# Nanobody replacements against a MoaD/ThiS family protein

The target, a MoaD/ThiS family protein from Candidatus Yanofskybacteria (possibly one domain of it): METEKPKDRNPSTKELEHTVTIGGKPEKVSLEPGARLSDLLKKFLKTHPGLNLAGHSILLNSRLINHHEGELKENPILVQPSTVTIAPRLSGG

The starting binder, a 122-residue nanobody: QVQLVESGGGLVQAGASLRLSCAASGSISSGSNPSIGWYRQAPGKQRELVAAIDWNYGVPNYADSVKGRFTISRDRAKNMVYLQMNSLKPEDTAVYYCNFTYGYYSSDNGSWGQGTQVTVSS

The two are predicted to dock like this:
């Protein structure tokens, strides 16, 4: 019946729908379970090419995420539908 | 390269607790803040991610189905990741696997271990 699945890969799982909010405007982004925050931001930025995360704070479920010049230092796996907020970082920061 | 061995499974009654261990061998680089996920797969079902933790900061995440009952932790000195499973239900019956996400993006997932069986009788 189905004896030739593509290689010995992990079974597929249903995608999780996350929300990215910038400027108070939420946008849905879907990814497979096991994706990292980095994967979410990469997919989001494909439709926001002018956005430079280096000048922004990134919050995951209202918790500040540590990054340097847009490169995440905290890069959790997204186990459940999550909300990411991207906000401009003010000087003095 | 990291190799993973799961242990700590068993047969328990509903309401009981188990603690799973995932021993990592080989070099673990902190450069991309590796993360470890616990997955489970019941017979005839798709594998599901139930908990994950990042290696550098210890930030845990949980699926809703286990939140409040399971606790993931890691010990960097011992190269260990643990899953404390409390208030076990028959629905938690599965083979449990740990998986190490080594790269900055999830596409760098490593090999899967052989897993450890958890059976919860009603």
């Amino acid at each position: 019946m189905e004896t030739e699945k593509p290689k010995d890969r992990n079974p597929s799982t249903k995608e999780l729908e996350h929300t990215v909010t910038i400027g108070g405007k939420p946008e849905k982004v879907s990814l497979e379970p096991g994706a990292r925050l980095s994967d979410l931001l990469k997919k989001f930025l494909k439709t926001h090419p002018g956005l430079n995360l280096a000048g922004h704070s990134i919050l995951l479920n209202s918790r500040l995420i540590n990054h340097h010049e847009g490169e995440l230092k905290e890069n959790p796996i997204l186990v459940q539908p999550s909300t990411v907020t991207i906000a401009p970082r003010l000087s003095g920061g | 390269q990291v190799q993973l061995v799961e242990s700590g499974g068993g047969l328990v009654q509903a309401g009981a607790s188990l603690r799973l261990s995932c021993a990592a061998s080989g070099s673990i680089s902190s450069g991309s803040n590796p993360s470890i996920g616990w997955y489970r797969q019941a017979p005839g079902k798709q594998r599901e991610l139930v908990a994950a933790i990042d290696w550098n900061y210890g930030v845990p995440n949980y699926a809703d189905s286990v939140k409040g009952r399971f606790t993931i932790s890691r010990d960097r000195a011992k190269n260990m990741v643990y899953l404390q499973m409390n208030s076990l239900k028959p629905e938690d019956t599965a083979v449990y696997y740990c998986n190490f996400t080594y790269g900055y993006y999830s596409s760098d997932n490593g090999s899967w271990g052989q897993g450890t069986q958890v059976t919860v009788s009603s």

The site combined helical target residues S38, D39 and K42 with loops around P11–K14, P33–R36 and G70–Q80. In the starting complex, the binder's CDR3 ran past target R36 to the helix, CDR1 and CDR2 met target I77 and its neighbors, and the framework reached target N10, S12 and V79.

All structures and binding effects here were computed, and none was tested experimentally. Residues are numbered sequentially along each chain, not by an antibody scheme. Each trial was compared with the parent sequence, the best design up to that point.

## Trial 1: I36V

Binder I36, in CDR1, only grazed target I77. Shortening it to valine left the ranking essentially unchanged, and the parent sequence was kept. Valine made the same marginal contact, so the missing methyl group probably mattered little.

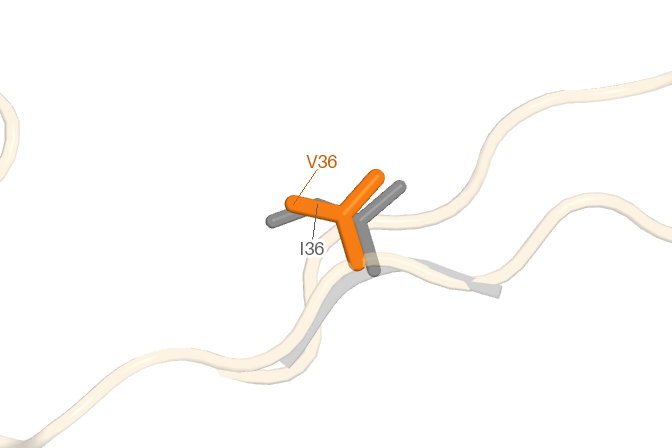
I36V, with no target residue near enough to draw; close-ups show the old side chain in gray, the new in orange and target residues in blue. Throughout, dashed lines are the polar contacts of just the one model drawn; the discussion ignores those that don't recur across predictions.

## Trial 2: T101E

Binder T101, in CDR3, hydrogen-bonded through its backbone to target R36. Glutamate was predicted to impair binding severely and was rejected. The variant could not be placed reliably, leaving the cause uncertain. A nearby arginine might seem to invite an acid, but the longer, charged side chain may not have fitted.

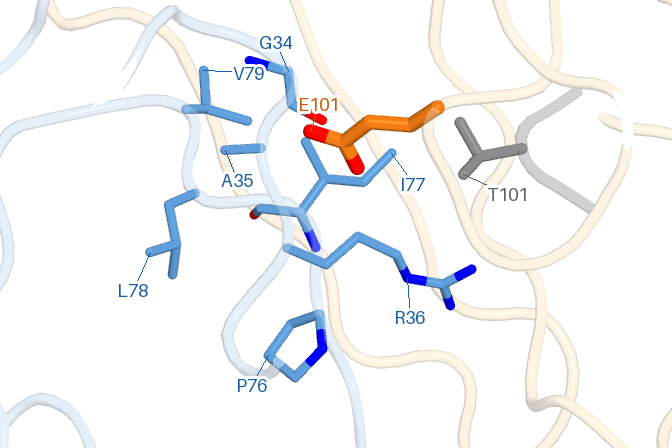
T101E laid onto the earlier pose, with target G34–R36 and P76–V79.

## Trial 3: G37R

Binder G37, in CDR1, lay at the edge of contact with target I77. With arginine there, the modelled interface deteriorated, and the replacement was dropped. The arginine lay against target G34 and hydrogen-bonded to its backbone, but the binder shifted, and its Y104 lost contact with target S38 and E71. The new bond apparently came at the expense of CDR3's fit.

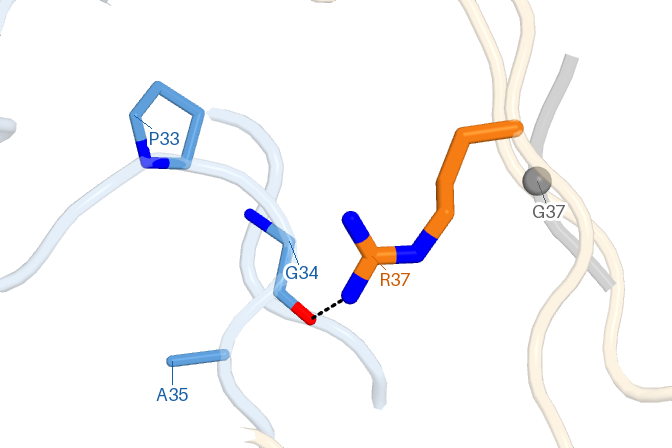
G37R beside target P33, G34 and A35.

## Trial 4: S35L and N61S

Binder S35, in CDR1, rested against target I77, while N61, in CDR2, hydrogen-bonded to the I77 backbone and touched target V79. The double replacement ranked lower and was not kept. No dependable pose emerged. Leucine may have crowded the surface, or serine may have been too short to replace asparagine's contacts.

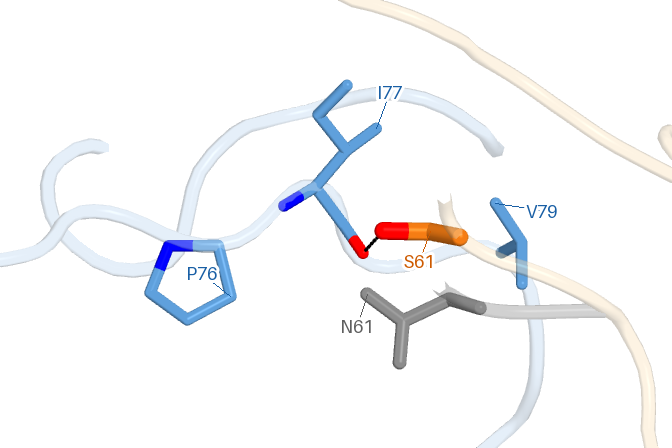
N61S with target P76, I77 and V79.

## Trial 5: A52M

Binder A52, in CDR2, presented its methyl group to target I77. Methionine was computed to be strongly unfavorable, so alanine stayed. The variant's position on the target was unresolved. Although methionine is nonpolar like I77, its long side chain may have needed more room than was available.

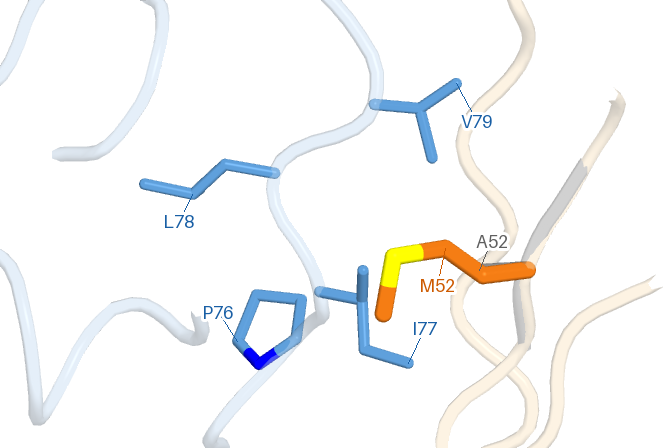
A52M laid onto the earlier pose, with target P76–V79.

## Trial 6: S32V

Binder S32, in CDR1, had no persistent contact with the target. Valine made no appreciable difference to predicted binding and was not adopted. It also stayed clear of the target, which likely left the added nonpolar surface with nothing to cover.

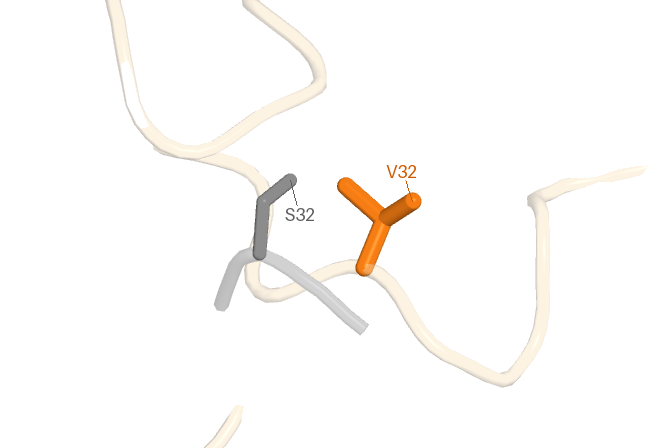
S32V, with the old binder laid onto the new pose and no target residue within drawing range.

## Trial 7: A52I

This trial returned to binder A52 and its contact with target I77. Isoleucine was predicted to improve binding, and the variant became the parent sequence. I52 touched both target I77 and G34. Its compact, branched shape plausibly filled space that alanine left empty, without methionine's reach.

The pose also moved. Binder R47 formed a backbone-to-backbone hydrogen bond with target K14, and binder Y104 reached target L31 and E32. Meanwhile binder S35 stopped resting on target I77, and hydrogen bonds from binder N61 and Y104 to target I77 and S38, respectively, were lost. The gain may therefore not have been purely local.

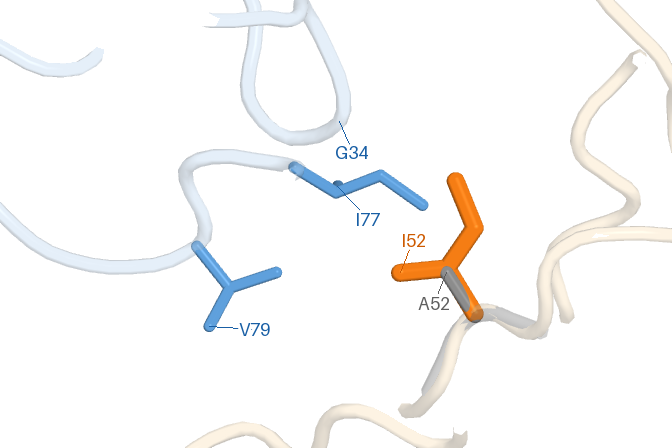
A52I with target G34, I77 and V79, the old binder laid onto the new pose.

## Trial 8: N33F and G110N

Binder N33, in CDR1, made a backbone hydrogen bond to target R36, and G110, in CDR3, brushed target R9. The modelled interaction got stronger, and both replacements were carried forward. F33 kept the backbone bond and lay against target R36 and N75, whereas N110 had no lasting contact. An aromatic face suits the flat groups of arginine and asparagine, making F33 the likelier contributor, though it was not tested alone.

In the shifted pose, binder D54 formed a salt bridge with target R36, binder P34 hydrogen-bonded to R36 in place of S35, and binder Y39 bonded to the target P33 backbone. Binder Y104 left target L31 and E32.

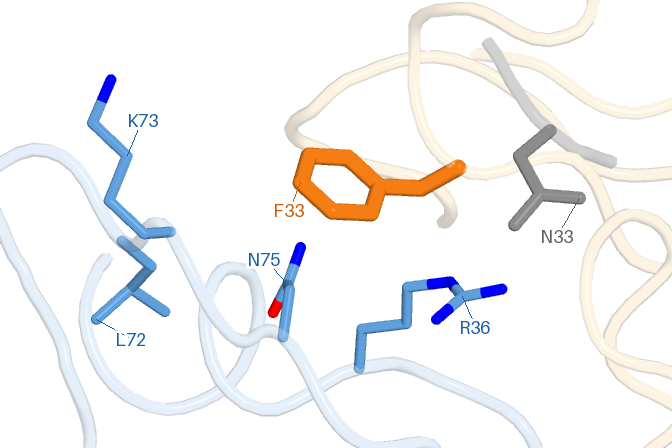
N33F with target R36, L72, K73 and N75.

## Trial 9: S35E, D54Y, Y104W and D108E

Binder S35 skimmed target R36 and I77, while D54 in CDR2 and D108 in CDR3 formed salt bridges with target R36 and K42, respectively. Binder Y104 lay against target S38, E71 and L72, with hydrogen bonds to S38, L72 and N75. The combination ranked far lower and was discarded. It yielded no trustworthy pose. Every replacement added bulk, and tryptophan could have disrupted Y104's close fit, but no single one could be blamed.

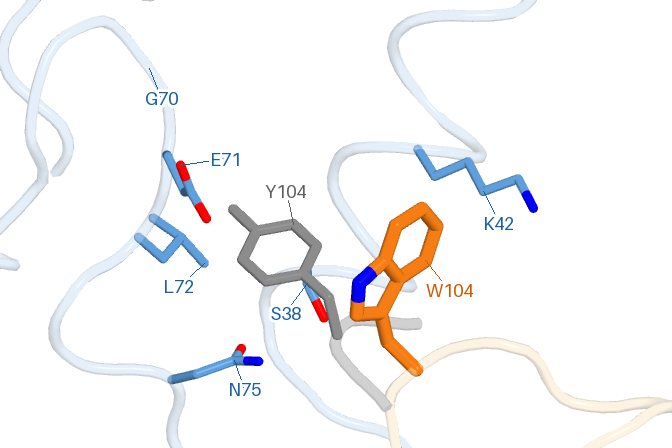
Y104W laid onto the earlier pose, with target S38, K42, G70–L72 and N75.

## Trial 10: Y102S and S107Y

In CDR3, binder Y102 had no steady partner, while S107 hydrogen-bonded to target D39 through both backbone and side chain. The pair was computed to be favorable and entered the parent sequence. S102 remained out of contact, and Y107 lay against target D39 without the serine's bonds. Broader coverage of the helix may have outweighed those bonds, although removing the ring at binder position 102 could also have helped the loop settle.

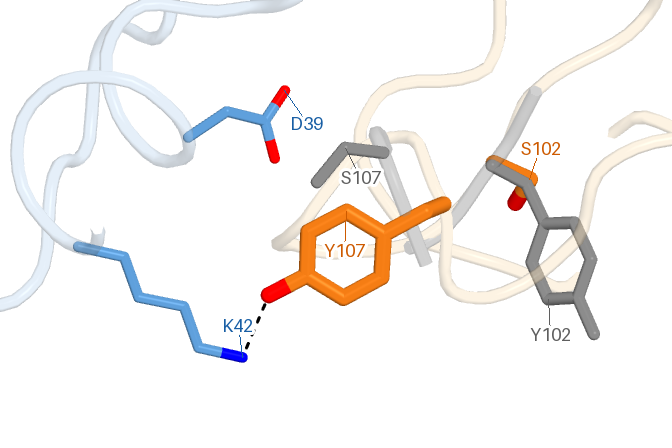
S107Y and Y102S with target D39 and K42.

## Trial 11: I28L, S35A, D54E and N109Y

Binder I28 in CDR1 and N109 in CDR3 made no sustained target contact. Binder S35 lightly touched target R36 and I77, and D54 held its salt bridge to R36. The modelled interface improved, and all four replacements were retained.

L28, E54 and Y109 had no stable contacts, so the salt bridge was gone, and A35 only grazed target I77. Elsewhere, binder F33 traded its packing against target R36 for K73 and E74, and binder Q46 bonded to the target P11 backbone. Binder R47 lost a bond to target T13, and L49 left target P33. The benefit may have been indirect, and these contacts did not identify its source.

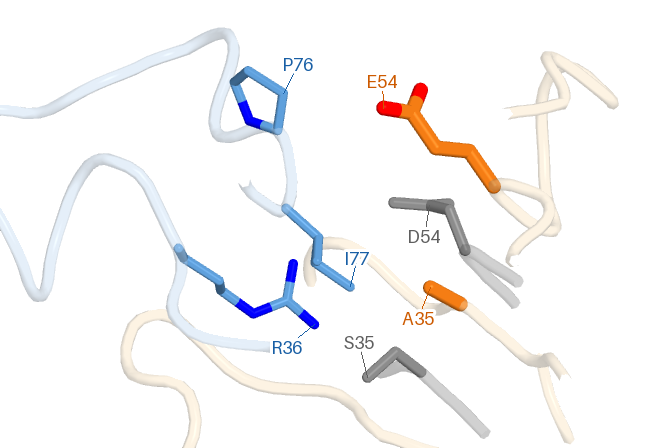
D54E and S35A with target R36, P76 and I77.

## Trial 12: F33D and I52A

Binder F33 covered target K73, E74 and N75 while its backbone bonded to R36, and binder I52 leaned on target I77. These replacements were predicted to impair binding greatly, and neither was kept. D33 preserved only the backbone bond, and A52 still touched I77. Binder Y62 lost a backbone bond to target Q80, while new contacts, including one between binder T101 and target R36, did not compensate. Losing nonpolar surface at both positions was the likely cost, perhaps compounded by an acid near target E74.

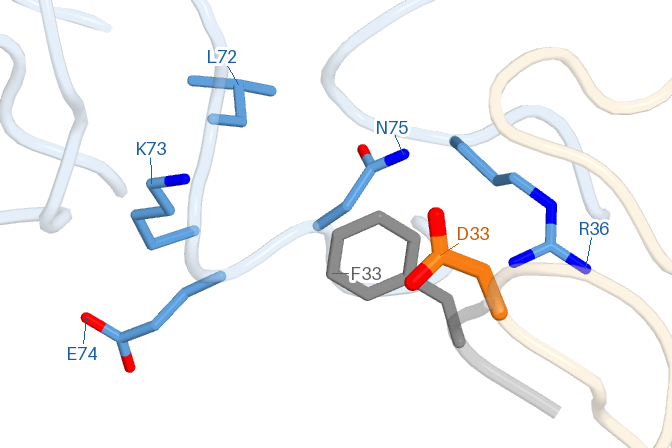
F33D with target R36 and L72–N75.

## Trial 13: N56D

Binder N56, in CDR2, had no regular contact with the target. The aspartate variant ranked about level with the parent sequence, which stayed in place. D56 found no partner either, probably leaving its charge with little influence. Binder Y104 regained contact with target E71, to no evident benefit.

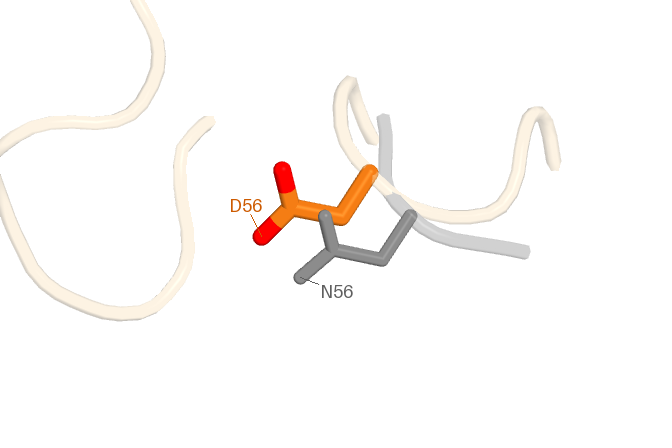
N56D, with no target residue close enough to show.

## Trial 14: S32T and N56D

Neither binder S32 nor N56 consistently touched the target. Replacing them together left the modelled interaction much as it was, and the pair was not carried forward. Both new residues stayed off the interface, consistent with the earlier tolerance at these positions. Binder Q46 did gain packing against target P11.

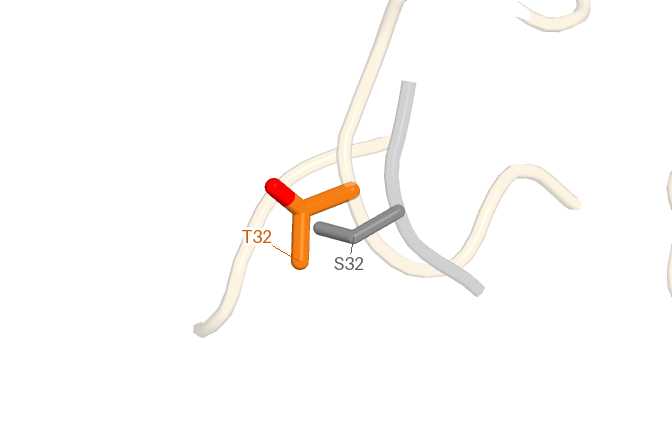
S32T, with no target residue near enough to appear.

## Trial 15: F33L and I52F

Binder F33 again began against target K73–N75, with its backbone bonded to R36, and I52 against target I77. The modelled interaction became much weaker, so the parent sequence stood. L33 kept the R36 bond and N75 contact but no longer covered K73 or E74, while F52 still met I77. Binder Q46 and Y62 lost their bonds to target P11 and Q80, although Y104 reached target E71. Nonpolar character was apparently insufficient: leucine may have covered too little, or phenylalanine taken too much room.

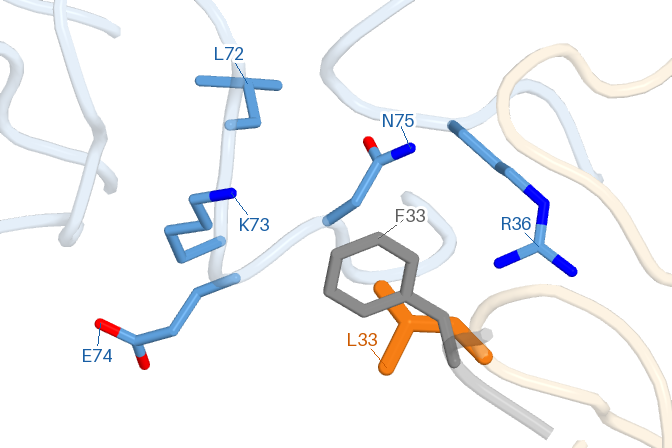
F33L with target R36 and L72–N75.

## Trial 16: G103W and S106I

In CDR3, binder G103 made a backbone hydrogen bond to target R36, and S106 bonded to target D39 through backbone and hydroxyl. The variant fell far below the parent sequence in rank and was rejected. Its placement was too uncertain to assign contacts. Tryptophan could have obstructed a close backbone approach, and isoleucine had no hydroxyl to offer the aspartate.

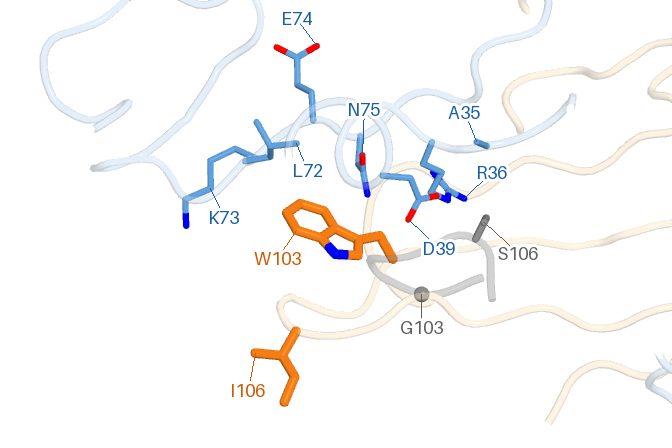
G103W and S106I with target A35, R36, D39 and L72–N75.

## Trial 17: A35L and I52V

Binder A35 made only glancing contact with target I77, against which I52 rested. The pair was computed to be unfavorable and was dropped. L35 pressed against target R36 and I77, and V52 kept the I77 contact. Target R36 exchanged its bond to binder G103 for bonds to T101, and binder F33 lost target E74 while Y104 gained E71. Leucine may have displaced R36, though the smaller valine could also have contributed.

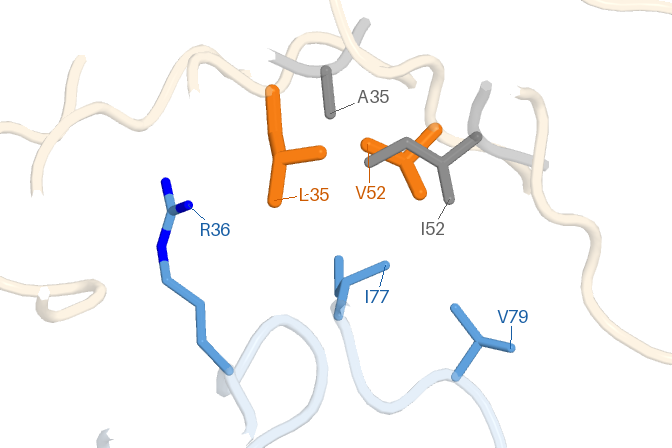
I52V and A35L with target R36, I77 and V79.

## Trial 18: F33Y and G103N

Binder F33 and G103 both made backbone hydrogen bonds to target R36, with the F33 ring lying across target K73–N75. Predicted binding was heavily impaired, and neither replacement was adopted. The complex could not be modelled with confidence. Asparagine may have crowded the glycine position, as tryptophan might have before, but an effect of the added tyrosine hydroxyl could not be excluded.

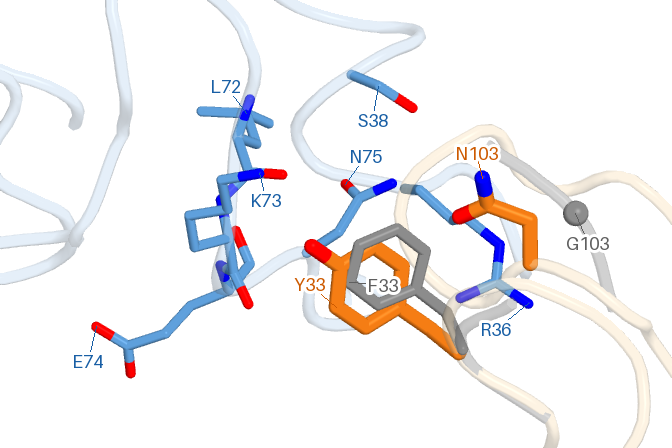
F33Y and G103N laid onto the earlier pose, with target R36, S38 and L72–N75.

## Trial 19: S32T

Binder S32, which had no firm target contact, was replaced alone. The ranking scarcely moved, and serine was retained. T32 just reached target R36, binder S106 gained contact with target A35, and binder Q46 lost its bond to target P11. These adjustments seemed minor or offsetting.

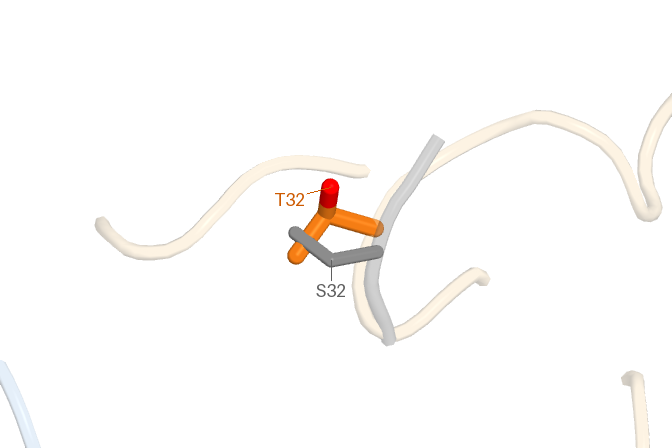
S32T, with no target residue inside the drawing range.

## The resulting design

The best design overall came from trial 11: QVQLVESGGGLVQAGASLRLSCAASGSLSSGSFPAIGWYRQAPGKQRELVAIIEWNYGVPNYADSVKGRFTISRDRAKNMVYLQMNSLKPEDTAVYYCNFTSGYYSYDYNSWGQGTQVTVSS

It carried I28L, N33F, S35A, A52I, D54E, Y102S, S107Y, N109Y and G110N, ranked far higher than the starting binder, and had a confidently predicted interface.

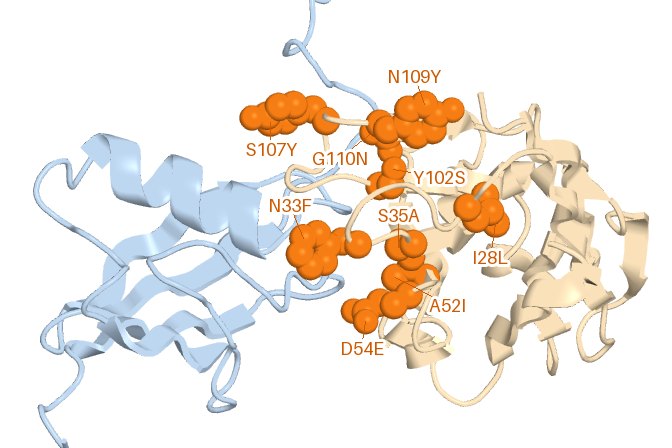
The final complex, with the target in pale blue, the binder in pale orange and side chains differing from the start as orange spheres.

## What the predictions favor at this site

The predictions favored a compact, branched nonpolar residue at binder position 52, against target I77. Isoleucine was the only gain isolated to one replacement. At binder position 33 they favored phenylalanine across target K73–N75, although that evidence came from combined replacements.

CDR3 carried the contacts around the helix. Binder G103 bonded to target R36, Y104 engaged target S38, L72 and N75, Y105 covered target S38, D39 and K42, S106 bonded to target D39, and Y107 to target K42. The models thus supported glycine at 103, tyrosines along the helix and a small hydrogen-bond donor at 106. Binder Q46 and R47 added polar contacts to target P11–K14, L49 and N61 met target V79, and Y62 and D64 held target Q80; most of these were never varied.

The clearest replacements to avoid were T101E, G37R and A52M, each computed to be unfavorable alone. Larger residues at binder positions 35 and 103 were also suspect, though always tested alongside other changes. The replacements tried at binder positions 32, 36 and 56 changed little. Overall, the predictions favored close-fitting side chains that preserved CDR3's approach to target R36 and the helix, even when a salt bridge was given up along the way.